# Fitting a minibinder to the RBD domain of mouse RGS14

A tyrosine near the start of the chain marked this site on the RBD domain of mouse regulator of G-protein signaling 14 (RGS14). It lay on a surface formed by strands, beside a helix bearing positive charges. All structures and binding effects described here were model predictions, and experiments might show something different.

Target sequence: KYCCVYLPDGTASLALARPGLTIRDMLAGICEKRGLSLPDIKVYLVGNEQKALVLDQDCTVLADQEVRLENR

Starting minibinder, 88 residues: SRLLRRVVRQLRPGMARVFREAKRRVRSGRESLPEVLEDFFDGAMAVIQRKIRENRVSSPRIRRQVRSAALDLFDKYRQQLEAAHAAN

A model of the two together, with the target as the first chain:
Amino acid sequence: KYCCVYLPDGTASLALARPGLTIRDMLAGICEKRGLSLPDIKVYLVGNEQKALVLDQDCTVLADQEVRLENR
Amino acid sequence: SRLLRRVVRQLRPGMARVFREAKRRVRSGRESLPEVLEDFFDGAMAVIQRKIRENRVSSPRIRRQVRSAALDLFDKYRQQLEAAHAAN
Repeated sequence: KYCCVYLPDGTASLALARPGLTIRDMLAGICEKRGLSLPDIKVYLVGNEQKALVLDQDCTVLADQEVRLENR
Repeated sequence: SRLLRRVVRQLRPGMARVFREAKRRVRSGRESLPEVLEDFFDGAMAVIQRKIRENRVSSPRIRRQVRSAALDLFDKYRQQLEAAHAAN
């Protein structure tokens, strides 16, 4: 359903993990609103921050998960 | 658990406040639904994080349960915002 998104400034938001959208698509609105460019951002699951997520996969893998966005 | 029930009870007023502001913005007709929803998502997450912090919920299991219950409520509010928008 939803993915919790933790942002570089220490704030957080929610993204709706709609089937058929990529992780890149799911995060696009948050990034645009916050002035973030995804190519400059590393995206990780909270708790597995050494493994960057593949953004082209279906975003439903992130349903009920927490992700962190960090500036490169 | 008692902690879970307490935190979920404490979430409701904050979630309702965030929802009422979003609903007011939708009904005004001056903003697009995506604009309002983006702020609603931010506000809802802020409420959830604040109550987890205030109640010192350190257990990952309990945090997940609080988050799940909060998001169920949030999803119902989101659906109401979409319905209010369609009624404009």

That tyrosine, target Y2, met L71, F74, D75 and R78 on the binder's helix 3. From the binder's helix 2, F41 and M45 rested on the strands, while D39 and D42 faced the charged helix. Each mutant was made from the best design so far, the current lead, and compared with it.

## I48F+L71G

Binder I48, on helix 2, made no lasting target contact, while L71 rested against target Y2 and L14. Given I48F+L71G, the binder was predicted to bind about as well as before, and neither mutation was kept.

F48 grazed target Y6, and G71 only brushed Y2. Binder R63 gained bonds to target Y6 and E66, and binder R67 to the D64 backbone, perhaps offsetting the lost packing.

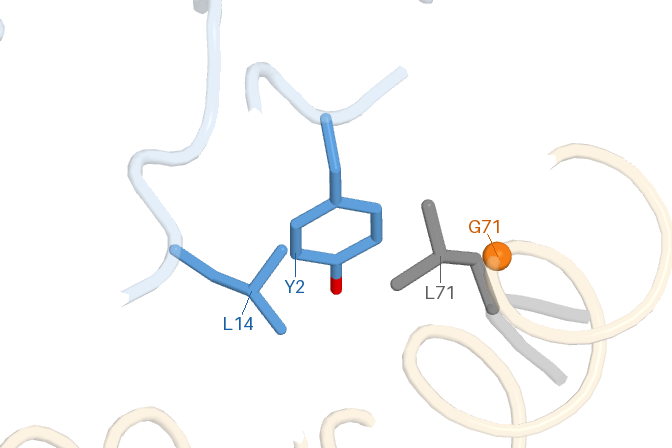
L71G is shown with the old side chain in gray, the new residue in orange, and target Y2 and L14 in blue. Here and below, any dashes link polar atoms that lie close in one sampled model; the text goes by what most predictions agree on, which may be fewer bonds.

## I48F

This mutant changed only the noncontacting I48. Modeled alone, I48F probably impaired binding, so the starting design remained the current lead.

The ring again grazed target Y6, and binder R63 paired with target E66, though without the hydrogen bond to Y6. These contacts did not clearly explain a loss.

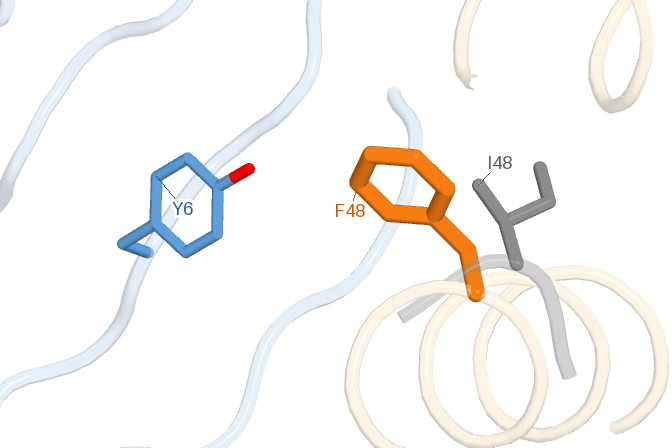
I48F is shown beside target Y6.

## F74L

Binder F74 lay against target Y2 and L14. Under F74L, predicted affinity moved upward, and this mutant became the current lead.

Leucine retained the contact with Y2, and nothing new formed elsewhere. A smaller nonpolar side chain may have fitted more comfortably beside the tyrosine.

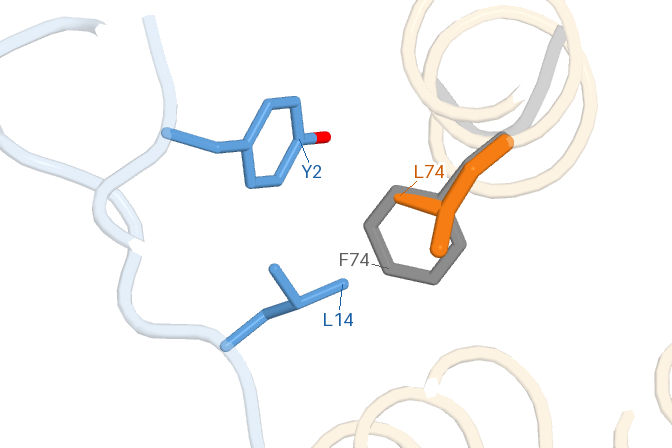
F74L is shown with target Y2 and L14.

## M45A

Binder M45 stretched across target C4, Y6, A12, S13 and L14. Against the current lead, the computed outcome for M45A was a wash, and methionine stayed.

Alanine no longer reached C4 or Y6. A hydrogen bond from binder Q49 to the target G10 backbone and a salt bridge from binder R63 to target E66 may have compensated.

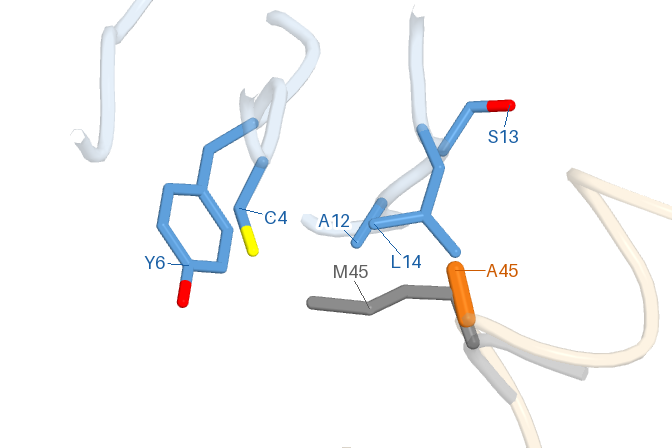
M45A is shown with target C4, Y6, A12, S13 and L14.

## I48F on the F74L background

Binder I48 still had no stable partner on the target. Introducing I48F here increased predicted affinity, and the current lead became I48F+F74L.

F48 skimmed target Y6. Binder R63 bonded to target Y6 and E66, and binder R67 to the D64 backbone, while binder R78 and E82 lost contacts around target L16 and R18. The ring may have helped indirectly by shifting the fit. Its effect apparently depended on position 74, since it had probably hurt alongside F74.

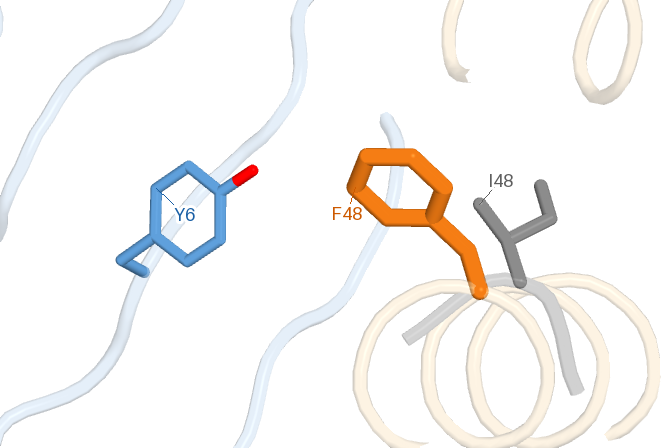
I48F is shown next to target Y6.

## Q49V

Binder Q49, on helix 2, lightly touched target Y6, G10, T11 and A12. The binder bearing Q49V was predicted to engage the target about as tightly as the current lead, which stood.

Valine brushed Y6 and A12, and binder R67 gained a salt bridge to target D64. This marginal position seemed able to accept a small nonpolar group.

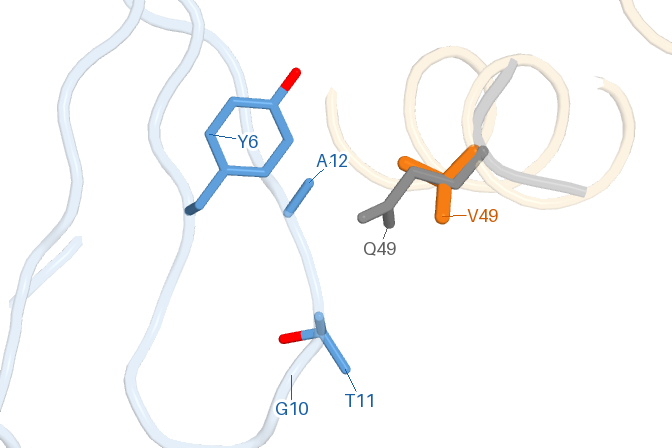
Q49V is shown with target Y6, G10, T11 and A12.

## D42I+R67K

Binder D42 hydrogen-bonded to target S13 and formed salt bridges with K33 and R34. Binder R67, on helix 3, lay against target C4 and E66, pairing with E66 and bonding to the D64 backbone. Given D42I+R67K, the binder was expected to bind far worse, and the pair was dropped.

I42 merely leaned on R34, and K67 kept only the E66 salt bridge. Removing a negative charge beside two positive residues was a plausible cause, although neither mutation was tested alone.

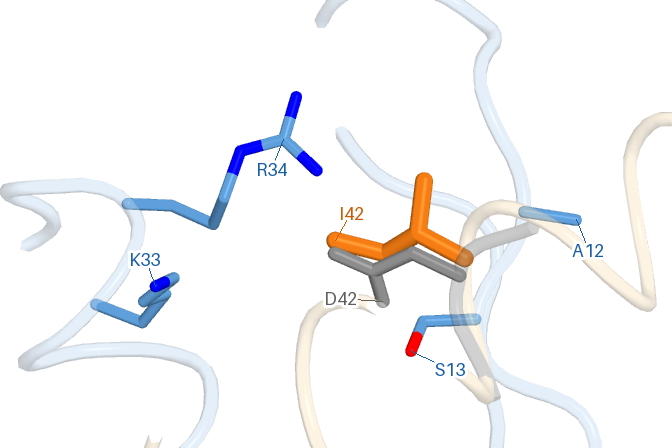
D42I is shown with target A12, S13, K33 and R34.

## Q49N

Binder Q49, in glancing contact with target Y6 and G10 through A12, was shortened by one carbon. As modeled, Q49N greatly impaired binding and was not kept.

Asparagine grazed only A12. Binder D39 and D42 lost their salt bridges to target K33 as binder E38 gained contacts nearby. Since valine had been tolerated, length alone was an unlikely explanation, and the rearrangement along helix 2 may have mattered more.

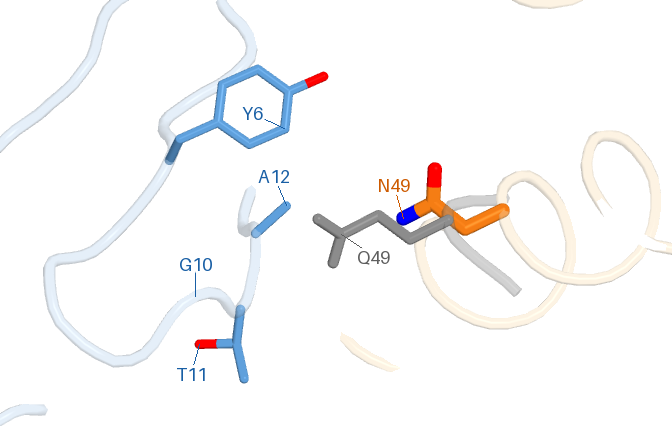
Q49N is shown with target Y6, G10, T11 and A12.

## L71K

Binder L71 sat against target Y2 and L14. Under L71K, computed affinity moved sharply downward, so leucine stayed.

Lysine made only faint contact with target Y2, L14 and D64. Binder M45 lost target C4 and Y6, and binder R63 lost its bridge to E66. Glycine had been tolerated here alongside I48F, suggesting that a charge in this nonpolar patch cost more than a gap did.

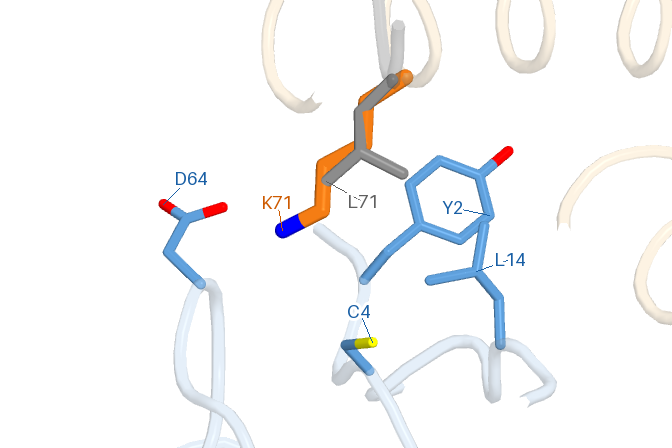
L71K is shown with target Y2, C4, L14 and D64.

## M45A on the I48F+F74L background

Binder M45 still spanned target C4, Y6 and A12 through L14. Against the current lead, the predicted outcome for M45A was a loss, and it was set aside.

Alanine held only A12 and S13. Unlike the earlier M45A mutant, this one also lost L14, which may have left too little of the strands covered.

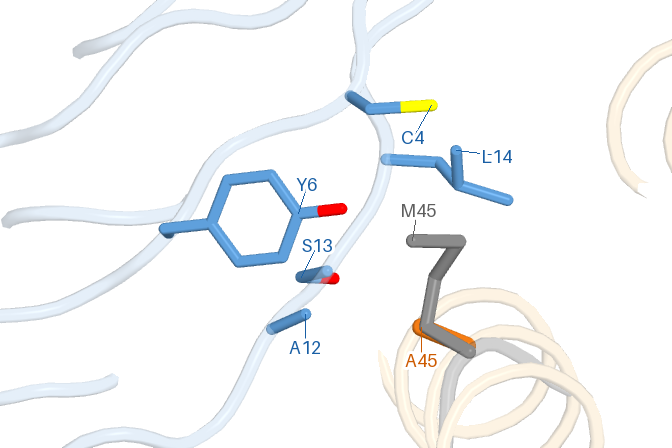
M45A is shown against target C4, Y6, A12, S13 and L14.

## E38G+R64K

Binder E38, on helix 2, skimmed target G29 and K33, while binder R64, on helix 3, had no persistent target contact. Introducing E38G+R64K increased predicted affinity, and both mutations joined the current lead.

The G38 backbone hydrogen-bonded to target K33, binder K64 stayed uninvolved, and binder R78 settled against target Y2. Glycine may have let K33 approach the backbone, but the credit could not be divided between the mutations.

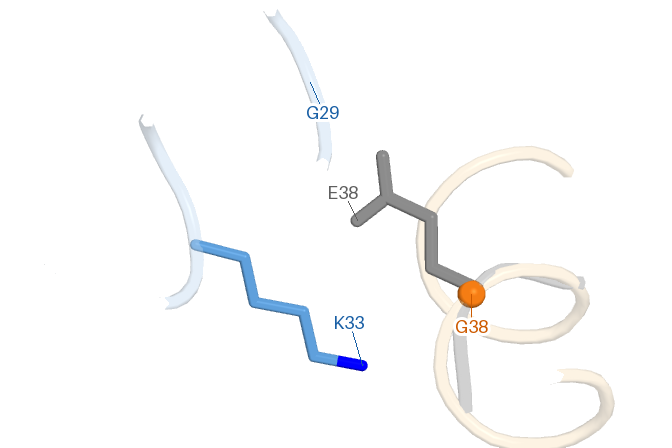
E38G is shown with target G29 and K33.

## M45A after E38G+R64K

In this background too, binder M45 covered target C4, Y6 and A12 through L14. The binder bearing M45A was modeled as engaging about as tightly as the current lead, which kept methionine.

Alanine again held only A12 and S13, so losing L14 was not always costly. Binder Q49 now rested on target A12 and bonded to its backbone. Both neutral M45A mutants had gained a hydrogen bond from Q49, hinting at compensation.

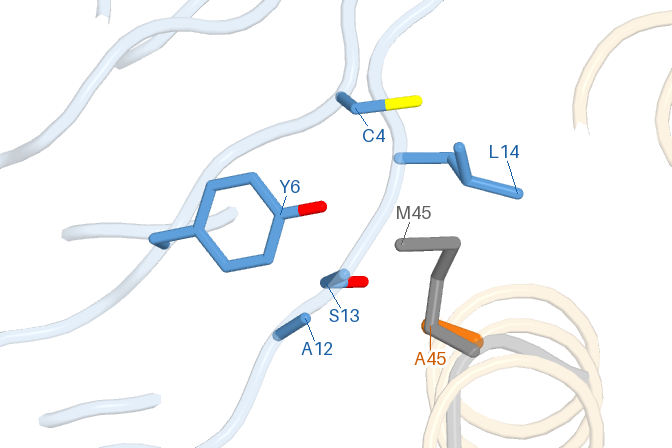
M45A is shown beside target C4, Y6, A12, S13 and L14.

## D75V+R78W

Binder D75 and R78 each pressed against target Y2 and hydrogen-bonded to it. Given D75V+R78W, the binder was predicted to bind far worse, and the pair was discarded.

The mutant could not be placed reliably on the target, leaving its contacts unknown. Lost hydrogen bonds or the bulk of tryptophan could have been responsible.

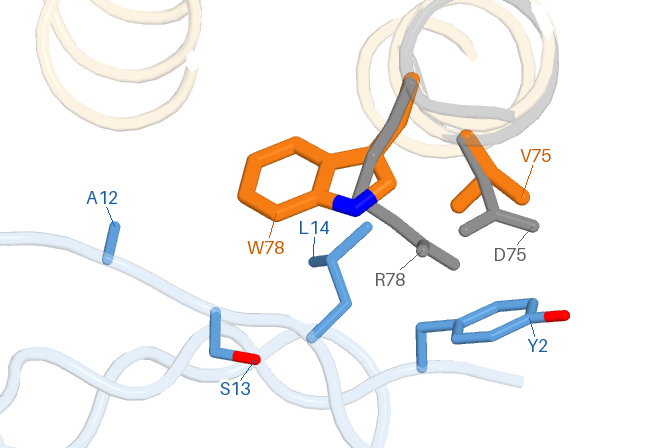
D75V+R78W is shown with target Y2, A12, S13 and L14, with the old binder overlaid on the new pose.

## R67L

Binder R67 lay along target C4 and E66 and formed a salt bridge with the latter. As modeled, R67L left binding essentially unaffected and was not carried forward.

Leucine preserved the packing without the charge, suggesting that the salt bridge was dispensable here. That pointed tentatively to D42I as the costlier half of D42I+R67K.

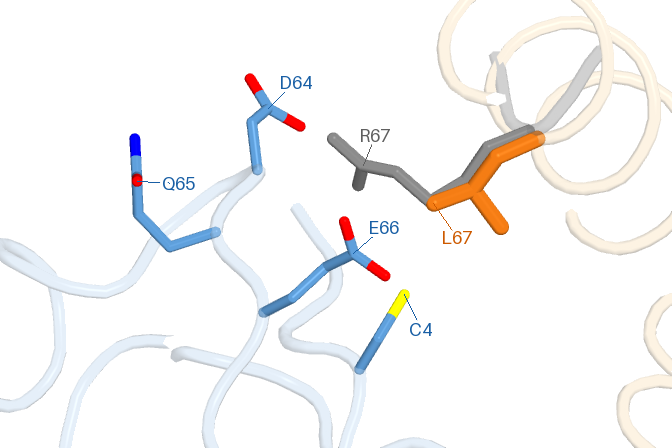
R67L is shown with target C4, D64, Q65 and E66.

## Q49V+R67L

In the current lead, binder Q49 hydrogen-bonded to the target G10 backbone, and binder R67 met target C4 and E66. Under Q49V+R67L, predicted affinity moved downward, and the current lead stood.

V49 only brushed target Y6 and A12, while L67 kept its packing. Each mutation had been neutral alone, though Q49V was tested in an earlier background. Either the G10 bond now mattered, or losing both polar links was too much.

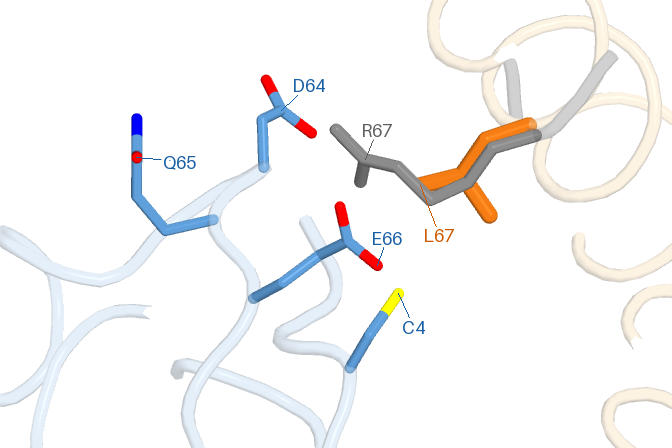
R67L is shown beside target C4, D64, Q65 and E66.

## L71G+L74A

Binder L71 and L74 both rested on target Y2 and L14. Against the current lead, the computed outcome for L71G+L74A was a wash, and both leucines stayed.

The small replacements made only slight contact. A new salt bridge from binder D75 to target K1 and a backbone hydrogen bond from binder D42 to target S13 may have made up the difference.

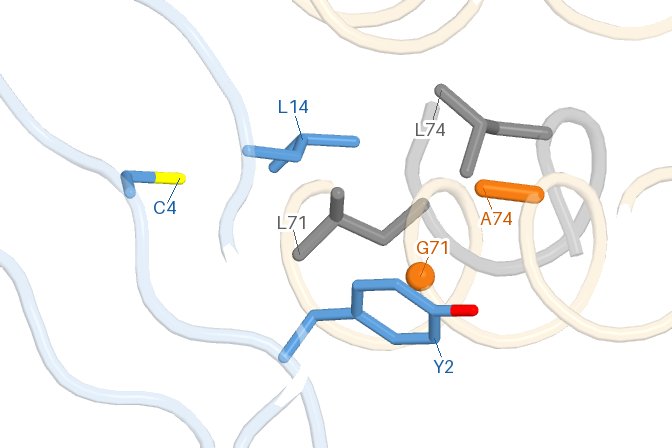
L71G+L74A is shown with target Y2, C4 and L14.

## The final design: E38G+I48F+R64K+F74L

The best design carried these four mutations. It was predicted to bind far better than the starting design, and its interface was modeled with confidence.

Final sequence: SRLLRRVVRQLRPGMARVFREAKRRVRSGRESLPEVLGDFFDGAMAVFQRKIRENRVSSPRIRKQVRSAALDLLDKYRQQLEAAHAAN

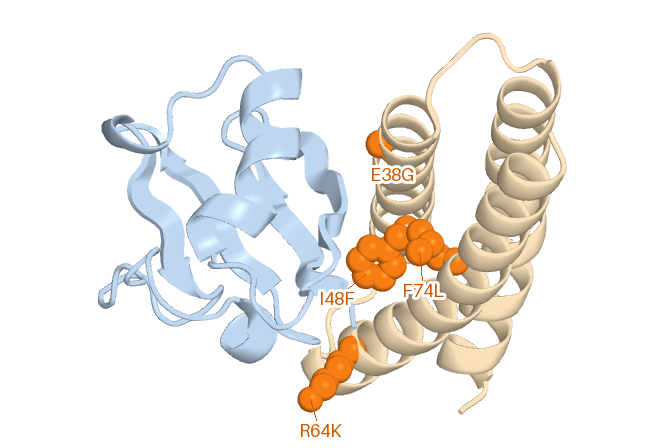
The whole final complex is shown with the target in pale blue, the binder in pale orange, and side chains that differ from the start as orange spheres.

## What the target asked of a binder

On helix 2, the predictions favored acidic binder residues facing the target's positive charges, with D39 meeting K33 and D42 meeting K33 and R34. Nonpolar F41 and M45 covered the strands, although alanine sometimes sufficed at 45. Glycine at 38 was favored together with lysine at 64, and phenylalanine at 48 helped only once leucine occupied 74.

On helix 3, the favored arrangement surrounded target Y2 with leucines at 71 and 74 and the hydrogen-bonding side chains of D75 and R78. Binder R63 linked target Y6 and E66, while position 67 accepted arginine or, with Q49 present, leucine.

The predictions most strongly disfavored L71K, Q49N, D42I+R67K and D75V+R78W. Overall, they tolerated trimming nonpolar side chains more readily than putting a charge among them or replacing the polar partners of target Y2, K33 and R34.